Tuning a helical minibinder against an SCP2 domain-containing protein

The target was this sequence from an SCP2 domain-containing protein of the Bacillaceae: MVDLIKAWLDEVNRKQAVRLLLKGVLFSFSVKTEQNVHTVKIENGLIFLYEEGNPPSLVKWIEAQNDVLQSILTGERKLREAVKERTAATTCTLRELLLLESLFFLAKPDITNANFTCKT

The starting design was a 71-residue minibinder: QNKEIQIFLVKIMFEELLRFVDENGNVDDDDIDEMYNLYIKLAQMVENGTVDVKEIVKEFFKFVKRIAKKQ

Modelled complex:
């Protein structure tokens, strides 16, 4: 999961149109799985993984099983649809979901790399 | 090349979508999806280096104006 998130973050930061969507945005959110929590921060036109210390106490979150999150991160499933179907739960507002869904659709990581699926 | 202007248009369309969502509490999900799909299509065209994006920008703002009159 974390390798997929890192690949996604790299794609977001690489794409000019996507990075402009982040301009003036200050937003943090946690991606919660059955095993792990990963906190992501959007600041100063960049998006990155928050790897040290405790996340802020009021961080928004998205929670789902690993396979559902993988389908969302690769753009195979709309984030808003997963929330409606209750295969994902979130504290994000509609505005925040629209932003995140944009990042997932526009910055799809290359999932043909078997390393994402071979970690088991 | 005008890529910087095209990228700025992507942000403007997204901000207009968000403003529409904020100002219209009873927004139809289908209308949100149509605006969103046009915005995503523009963003993908800009990332792929497509030169002519004027028609999709016009369609987006025509759609926004039409829906705003219904509210």
């Amino acid at each position: 999961m974390v390798d997929l998130i890192k690949a996604w973050l790299d794609e977001v930061n690489r794409k000019q149109a996507v990075r402009l969507l982040l301009k003036g945005v200050l937003f943090s959110f946690s991606v919660k799985t059955e095993q792990n929590v990963h906190t992501v921060k959007i600041e100063n036109g960049l998006i990155f993984l928050y790897e040290e210390g405790n996340p802020p106490s009021l961080v928004k979150w998205i929670e789902a099983q690993n396979d559902v999150l993988q389908s969302i991160l690769t753009g195979e499933r709309k984030l808003r649809e997963a929330v409606k179907e209750r295969t994902a739960a979130t504290t994000c507002t509609l505005r925040e979901l629209l932003l995140l869904e944009s990042l997932f659709f526009l910055a799809k990581p290359d999932i043909t790399n078997a390393n994402f699926t071979c970690k088991t | 090349q005008n890529k910087e202007i095209q990228i700025f248009l992507v942000k403007i369309m997204f901000e207009e979508l968000l403003r529409f969502v904020d100002e219209n509490g009873n927004v139809d999900d289908d209308d949100i999806d149509e605006m969103y799909n046009l915005y995503i299509k523009l963003a993908q065209m800009v990332e792929n280096g497509t030169v002519d994006v004027k028609e999709i920008v016009k369609e987006f703002f025509k759609f926004v104006k039409r829906i705003a009159k219904k509210q």

The site was mostly helical. Target leucines L20, L21, L94, L98, L99 and L106 formed a hydrophobic surface together with F105, with S102 among them and the positively charged K15, K78, R80, K84 and R95 around them. From the binder's first helix, F14, L18 and V21 rested on leucines, while the second helix set Y36, Y39 and I40 around target S102. Binder D22, D29 and D33 made salt bridges to target R95, K84 and R80, respectively.

All structures and binding outcomes here were computed, and none was measured. Each trial applied mutations to the best design so far, called the incumbent, and they were carried forward only if the variant improved on it.

Trial 1 combined D33G and E47D and was predicted to bind worse. Glycine removed the salt bridge between binder D33 and target R80. The shorter acid at position 47 formed a salt bridge with target K15 but gave up its contact with A17, including a hydrogen bond to the backbone. Either mutation could have been responsible, and both new residues are less comfortable in a helix than those they replaced.

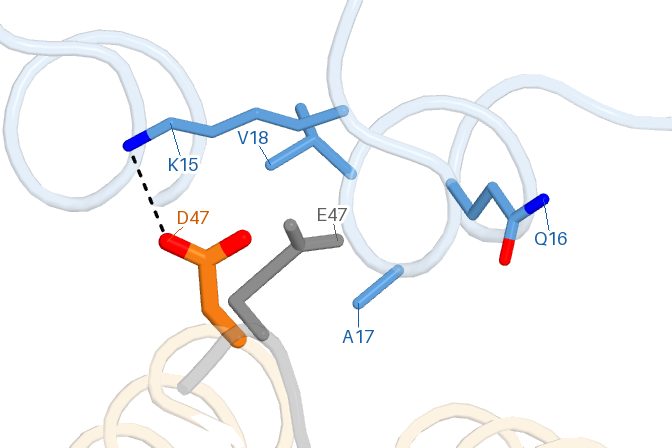
Binder E47D beside target K15, Q16, A17 and V18, with the old side chain in gray, the new one in orange and the target's residues in blue. The close-ups each come from a single predicted structure, whose polar contacts are dashed; some don't hold up in repeat predictions, and the text doesn't count them.

Trial 2, with I32Y, N37W and I40T, produced a large predicted loss. Binder I40 had lain against target S102, F105 and L106, while I32 had only grazed R80, L94 and L98, and N37 had just reached K78. The variant could not be placed reliably on the target. Crowding by the new aromatic rings and lost hydrophobic contact at position 40 are both plausible causes.

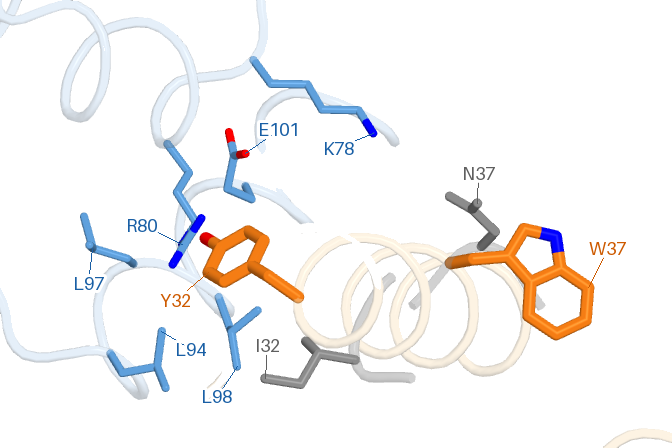
Binder I32Y and N37W near target K78, R80, L94, L98 and E101.

In trial 3, L18H, D29N and E47M made a poorer predicted binder. Histidine at 18 hydrogen-bonded to target R95 but lacked the leucine's contact with L98, and neutralizing binder D29 removed its salt bridge to target K84. Methionine at 47 spread across target K15, A17, V18 and L106, without the old hydrogen bond. That broader contact apparently did not make up for the losses.

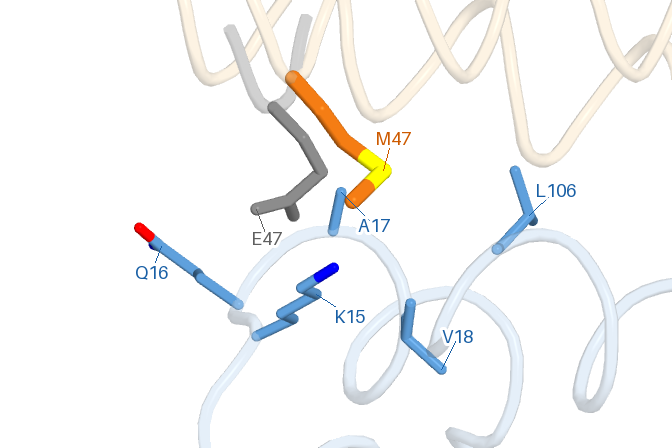
Binder E47M with target K15, A17, V18 and L106.

Trial 4 tested A43G alone, and predicted binding was about the same. The alanine's methyl group had touched target L106, which glycine scarcely reached. This small contact seemed dispensable, but with no improvement the starting design remained the incumbent.

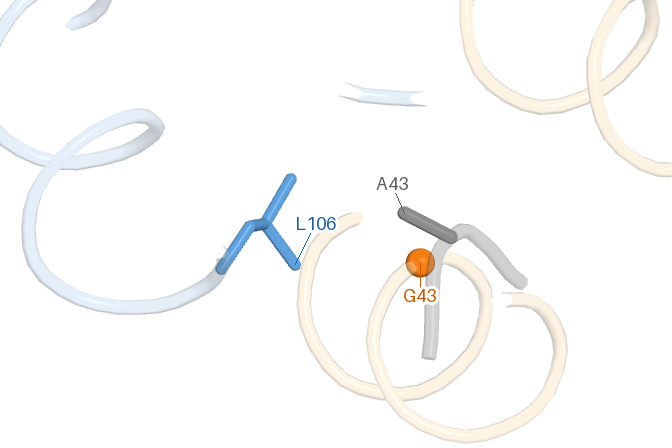
Binder A43G next to target L106.

Y39V, in trial 5, was expected to reduce affinity. The tyrosine had leaned on target L21 and S102 and hydrogen-bonded to the serine, whereas valine made no lasting contact. A short, branched side chain probably could not span the gap, and it had no hydroxyl to offer.

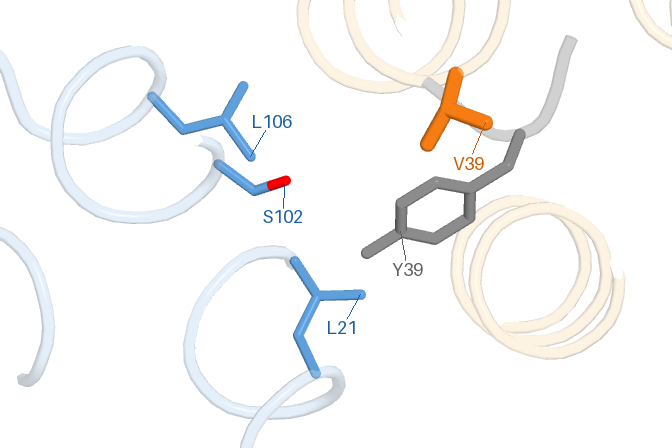
Binder Y39V with target L21, S102 and L106.

Trial 6 brought together V21M, I32V and A43P and was predicted to bind far more weakly. Position 21 lost its hold on target L94. Valine at 32 actually sat closer to target R80, L94 and L98, and proline at 43 added A17 and L21 to the existing L106 contact, but binder I7 and K11 lost some of their original interactions. Proline cannot donate the backbone hydrogen bond a helix needs, so a distorted second helix is a reasonable suspect, though it was not tested alone.

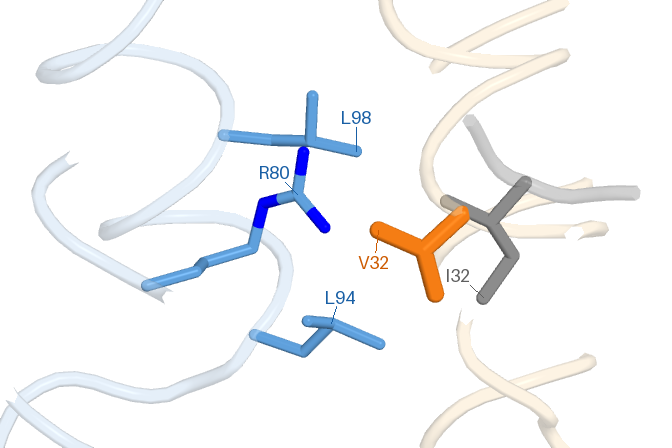
Binder I32V among target R80, L94 and L98.

Trial 7 paired I7E with Y36F and gave a predicted gain. Isoleucine at 7 had touched target Q16, A17 and L20, and glutamate kept only A17. Phenylalanine at 36 gave up the tyrosine's hydrogen bonds to target E101 and S102, yet its ring still lay against both and against F105. Binder D33 also picked up a salt bridge with target K78. The hydroxyl was evidently not essential, although the gain cannot be assigned to either mutation. Both entered the new incumbent.

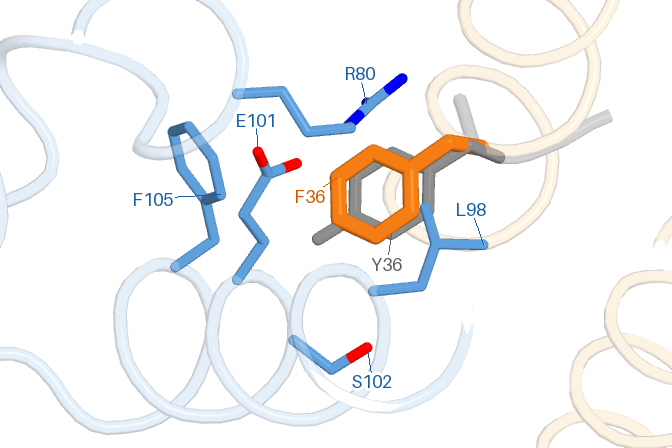
Binder Y36F with target L98, E101, S102 and F105.

With V21S and F36N, trial 8 was predicted to bind worse. Serine at 21 still touched target L94, though with less hydrophobic surface to offer. Asparagine at 36 met target L98 and hydrogen-bonded to E101, but left S102 and F105. Small polar groups were probably poor substitutes on these largely nonpolar patches.

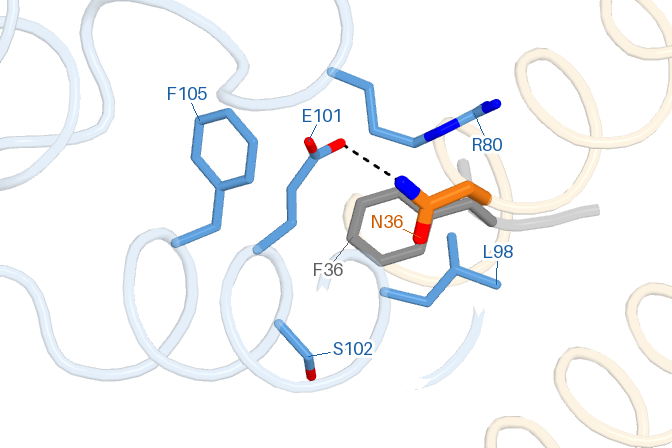
Binder F36N with target L98, E101, S102 and F105.

Trial 9 introduced G25P, which was expected to enhance affinity and was carried forward. Neither glycine nor proline made sustained contact with the target from this loop between the first two helices, but the backbone of binder L18 gained a hydrogen bond to target R95. Proline restricts backbone motion, so it may have steadied the turn that positions the helices.

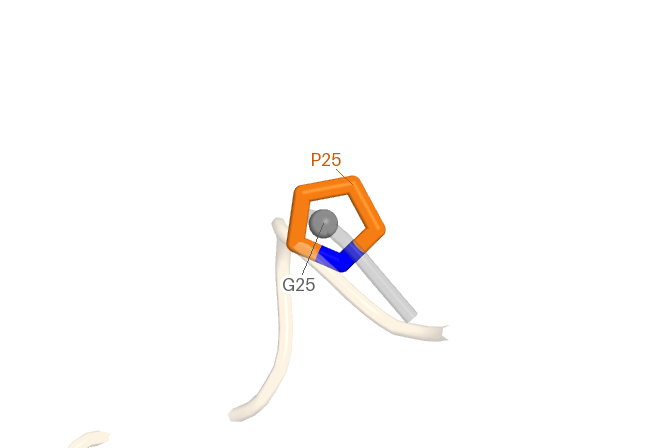
Binder G25P, with no target residue close enough to be drawn.

E47Y brought a predicted loss in trial 10. In the incumbent, the glutamate lay along target K15 and formed a salt bridge with it. Tyrosine abandoned that lysine for target A17, and a ring against a small alanine was presumably not worth the exchange.

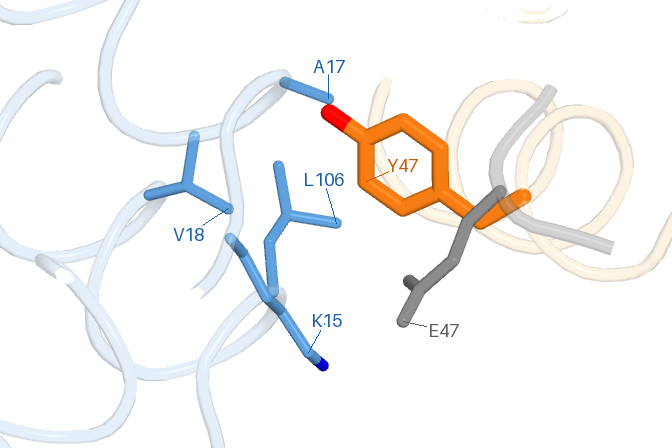
Binder E47Y near target K15, A17, V18 and L106.

Trial 11 made D33N, F36H and K70R, yielding a poorer predicted binder. Position 33 traded salt bridges with target K78 and R80 for a hydrogen bond to R80. Histidine at 36 stayed against target E101 and F105, reached L98 and hydrogen-bonded to S102, while position 70, in the third helix, remained out of contact. Elsewhere, binder K11 lost its hydrogen bond to target L20, and binder L17 lost contact with target L98. As in trial 8, a more polar residue at 36 accompanied a loss without being isolated as its cause.

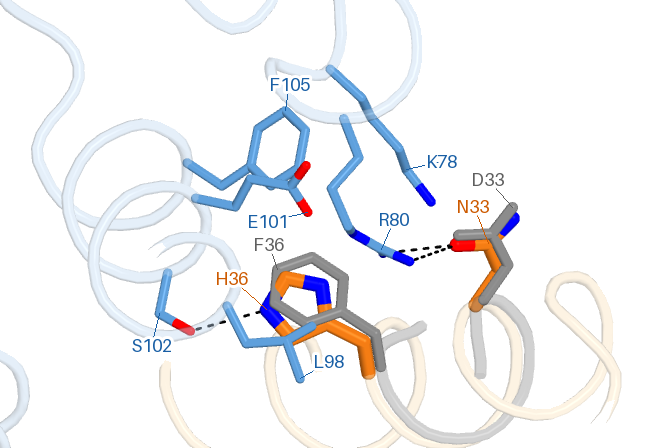
Binder F36H and D33N with target K78, R80, E101, S102 and F105.

Trial 12 combined D33N and E47N and was predicted to bind more weakly. Asparagine at 33 again replaced the salt bridges with a hydrogen bond to target R80, while removing a negative charge near target E81. Asparagine at 47 lost the salt bridge to target K15 and only brushed A17 and L106. The backbone bond from binder L18 to target R95 also disappeared, so little seemed to be gained in return.

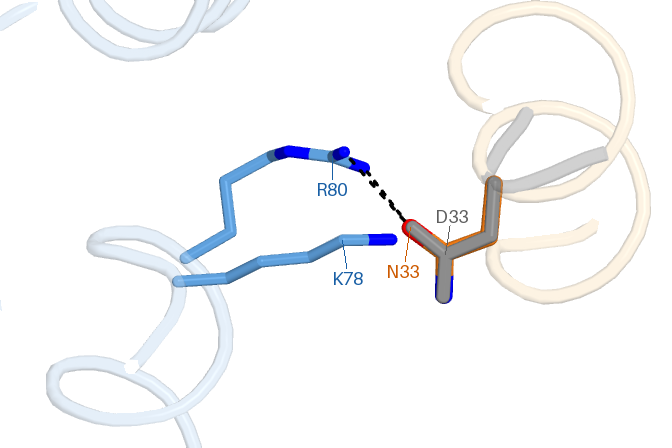
Binder D33N beside target K78 and R80.

L17I, R19A and D29E left predicted binding essentially unchanged in trial 13 and were not kept. Position 17 drew back from target L98, position 19 lost a faint contact with R95, and the longer acid at 29 no longer formed a salt bridge with K84. The contacts do not explain why these losses were tolerated.

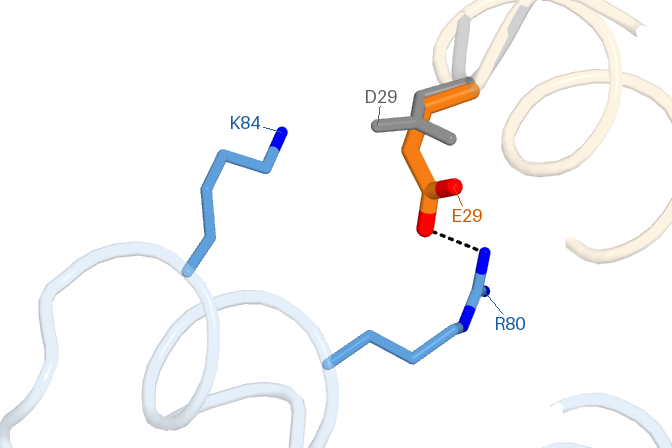
Binder D29E beside target R80 and K84.

Trial 14 joined D33N, A43G and E47N and was predicted to bind better, making it the incumbent. As before, binder N33 hydrogen-bonded to target R80 in place of the salt bridges, and glycine at 43 hardly touched L106. This time, however, binder N47, having left target K15, made a hydrogen bond to the backbone of L106. The only difference from trial 12 was A43G, so a mutation that had been neutral in the starting design turned a loss into a gain here. Removing the methyl group may have let the helix settle close enough for the short asparagine to reach the target's backbone.

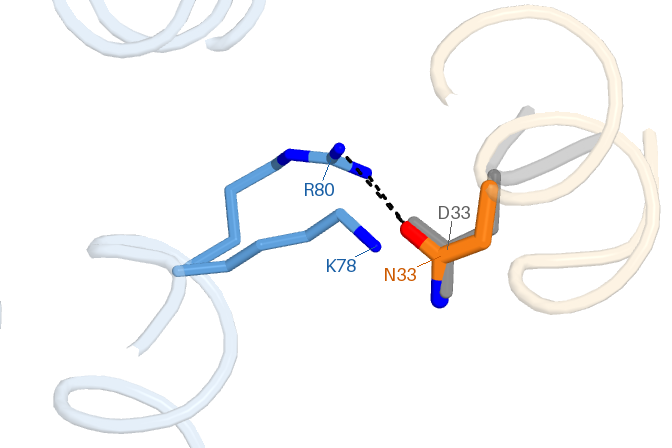
Binder D33N with target K78 and R80.

In trial 15, V10W was expected to reduce affinity sharply. Valine had only skimmed target L21 and L106, and tryptophan pressed against both as well as A17. However, binder E7 shifted from target Q16 and A17 to L20, and binder K11 lost its hydrogen bond to the L20 backbone. The bulky ring probably made room for itself by displacing the first helix.

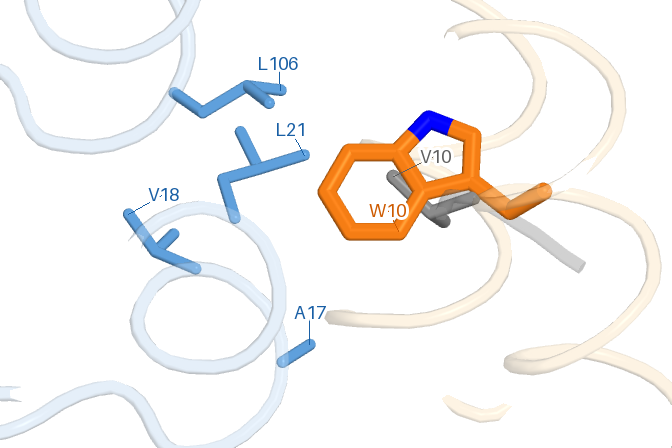
Binder V10W among target A17, V18, L21 and L106.

Trial 16 carried F14R, L17M and F36V and was a far poorer predicted binder. Binder F14 had nestled among target L21, L98 and L99, binder L17 had touched L98, and binder F36 had covered target K78, L98, E101, S102 and F105. No trustworthy bound arrangement emerged for the variant. Burying an arginine among leucines is generally costly, and shrinking the ring at 36 may have added to the damage, but the effects cannot be separated.

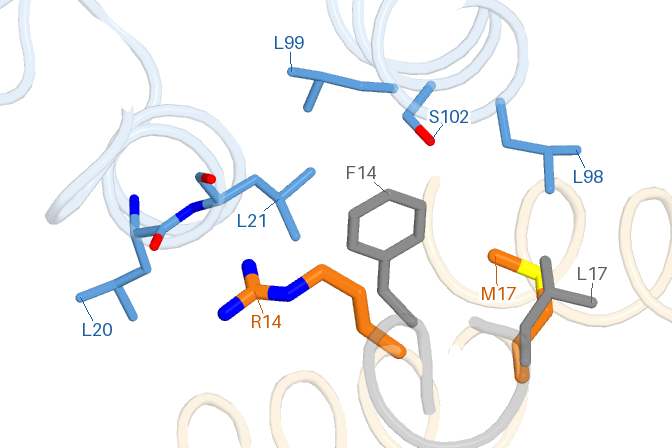
Binder F14R and L17M, with the variant laid onto the incumbent's pose, near target L20, L21, L98, L99 and S102.

E7Y, L18Q and Y39M gave a predicted loss in trial 17. Tyrosine at 7 kept the contacts with target Q16 and A17. Glutamine at 18 hydrogen-bonded to both the side chain and backbone of target R95 but left L98, as did binder F14. Methionine at 39 lost the hydrogen bond to target S102 and nearly all contact with it. Echoing trial 3, extra polar bonds to R95 did not appear to compensate for what was given up.

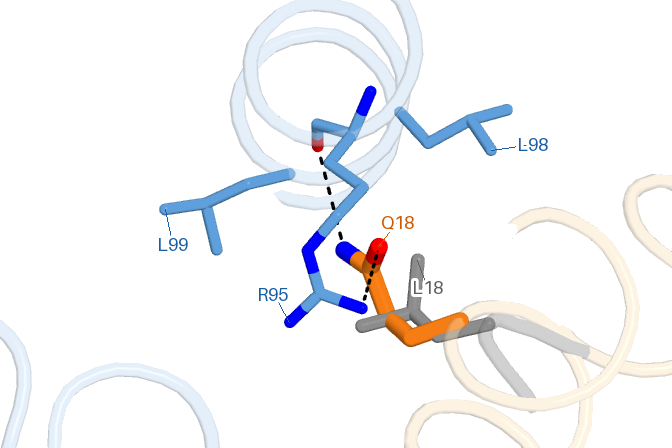
Binder L18Q with target R95, L98 and L99.

Trial 18 tried K11L, L18Q and I32F and was predicted to bind far worse. Binder K11 had lain along target L20 and hydrogen-bonded to its backbone, binder L18 had covered R95 and L98, and binder I32 had sat at the fringe of R80, L94 and L98. The variant's position was too uncertain to read new contacts. A leucine side chain cannot hydrogen-bond, and a ring at 32 may have been too large, as suspected in trial 2.

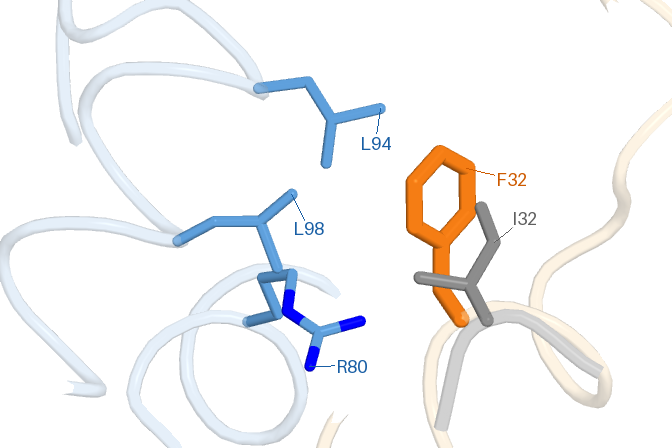
Binder I32F, with the variant laid onto the incumbent's pose, near target R80, L94 and L98.

F8Y made no appreciable difference to predicted binding in trial 19, and the incumbent stayed. Either ring made only glancing contact with target L20, so the added hydroxyl probably had little to act on.

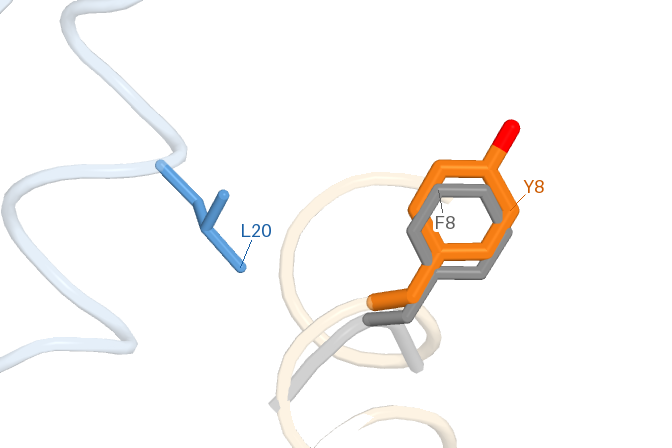
Binder F8Y next to target L20.

The best design overall came from trial 14 and carried I7E, G25P, D33N, Y36F, A43G and E47N. It was predicted to bind far better than the starting design, with a confidently modelled interface.

Its sequence was: QNKEIQEFLVKIMFEELLRFVDENPNVDDDDINEMFNLYIKLGQMVNNGTVDVKEIVKEFFKFVKRIAKKQ

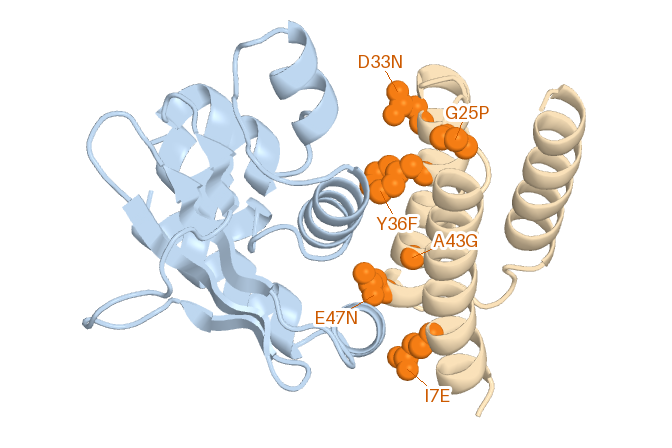
The whole final complex, with the target in pale blue, the binder in pale orange and the side chains that differ from the start as orange spheres.

For this target, the predictions favored a hydrophobic center: binder F14, L17, L18 and V21 against the patch formed by target L21, L94, L98 and L99, a phenylalanine at 36 against target F105, and I40 against F105 and L106. Position 39 was best served by tyrosine, which could reach target S102 and hydrogen-bond to it. That preference was tested alone, whereas the others rest on contacts and combined mutations.

Around that center, the favored design used polar side chains. Binder K11, Q44 and N47 hydrogen-bonded to the target backbone at L20, F105 and L106, binder N33 and N37 bonded to target R80 and K78, and binder D22 and D29 paired with target R95 and K84, though the last pairing appeared dispensable. The asparagines at 33 and 47 paid off only alongside glycine at 43, and proline helped in the loop at 25.

The predictions disfavored tryptophan at binder position 10, valine at 39 and tyrosine at 47. With less certainty about the individual causes, they also argued against aromatic rings at 32, proline within the helix at 43, and polar or charged residues at 14, 18, 36 and 40, even where these brought new hydrogen bonds.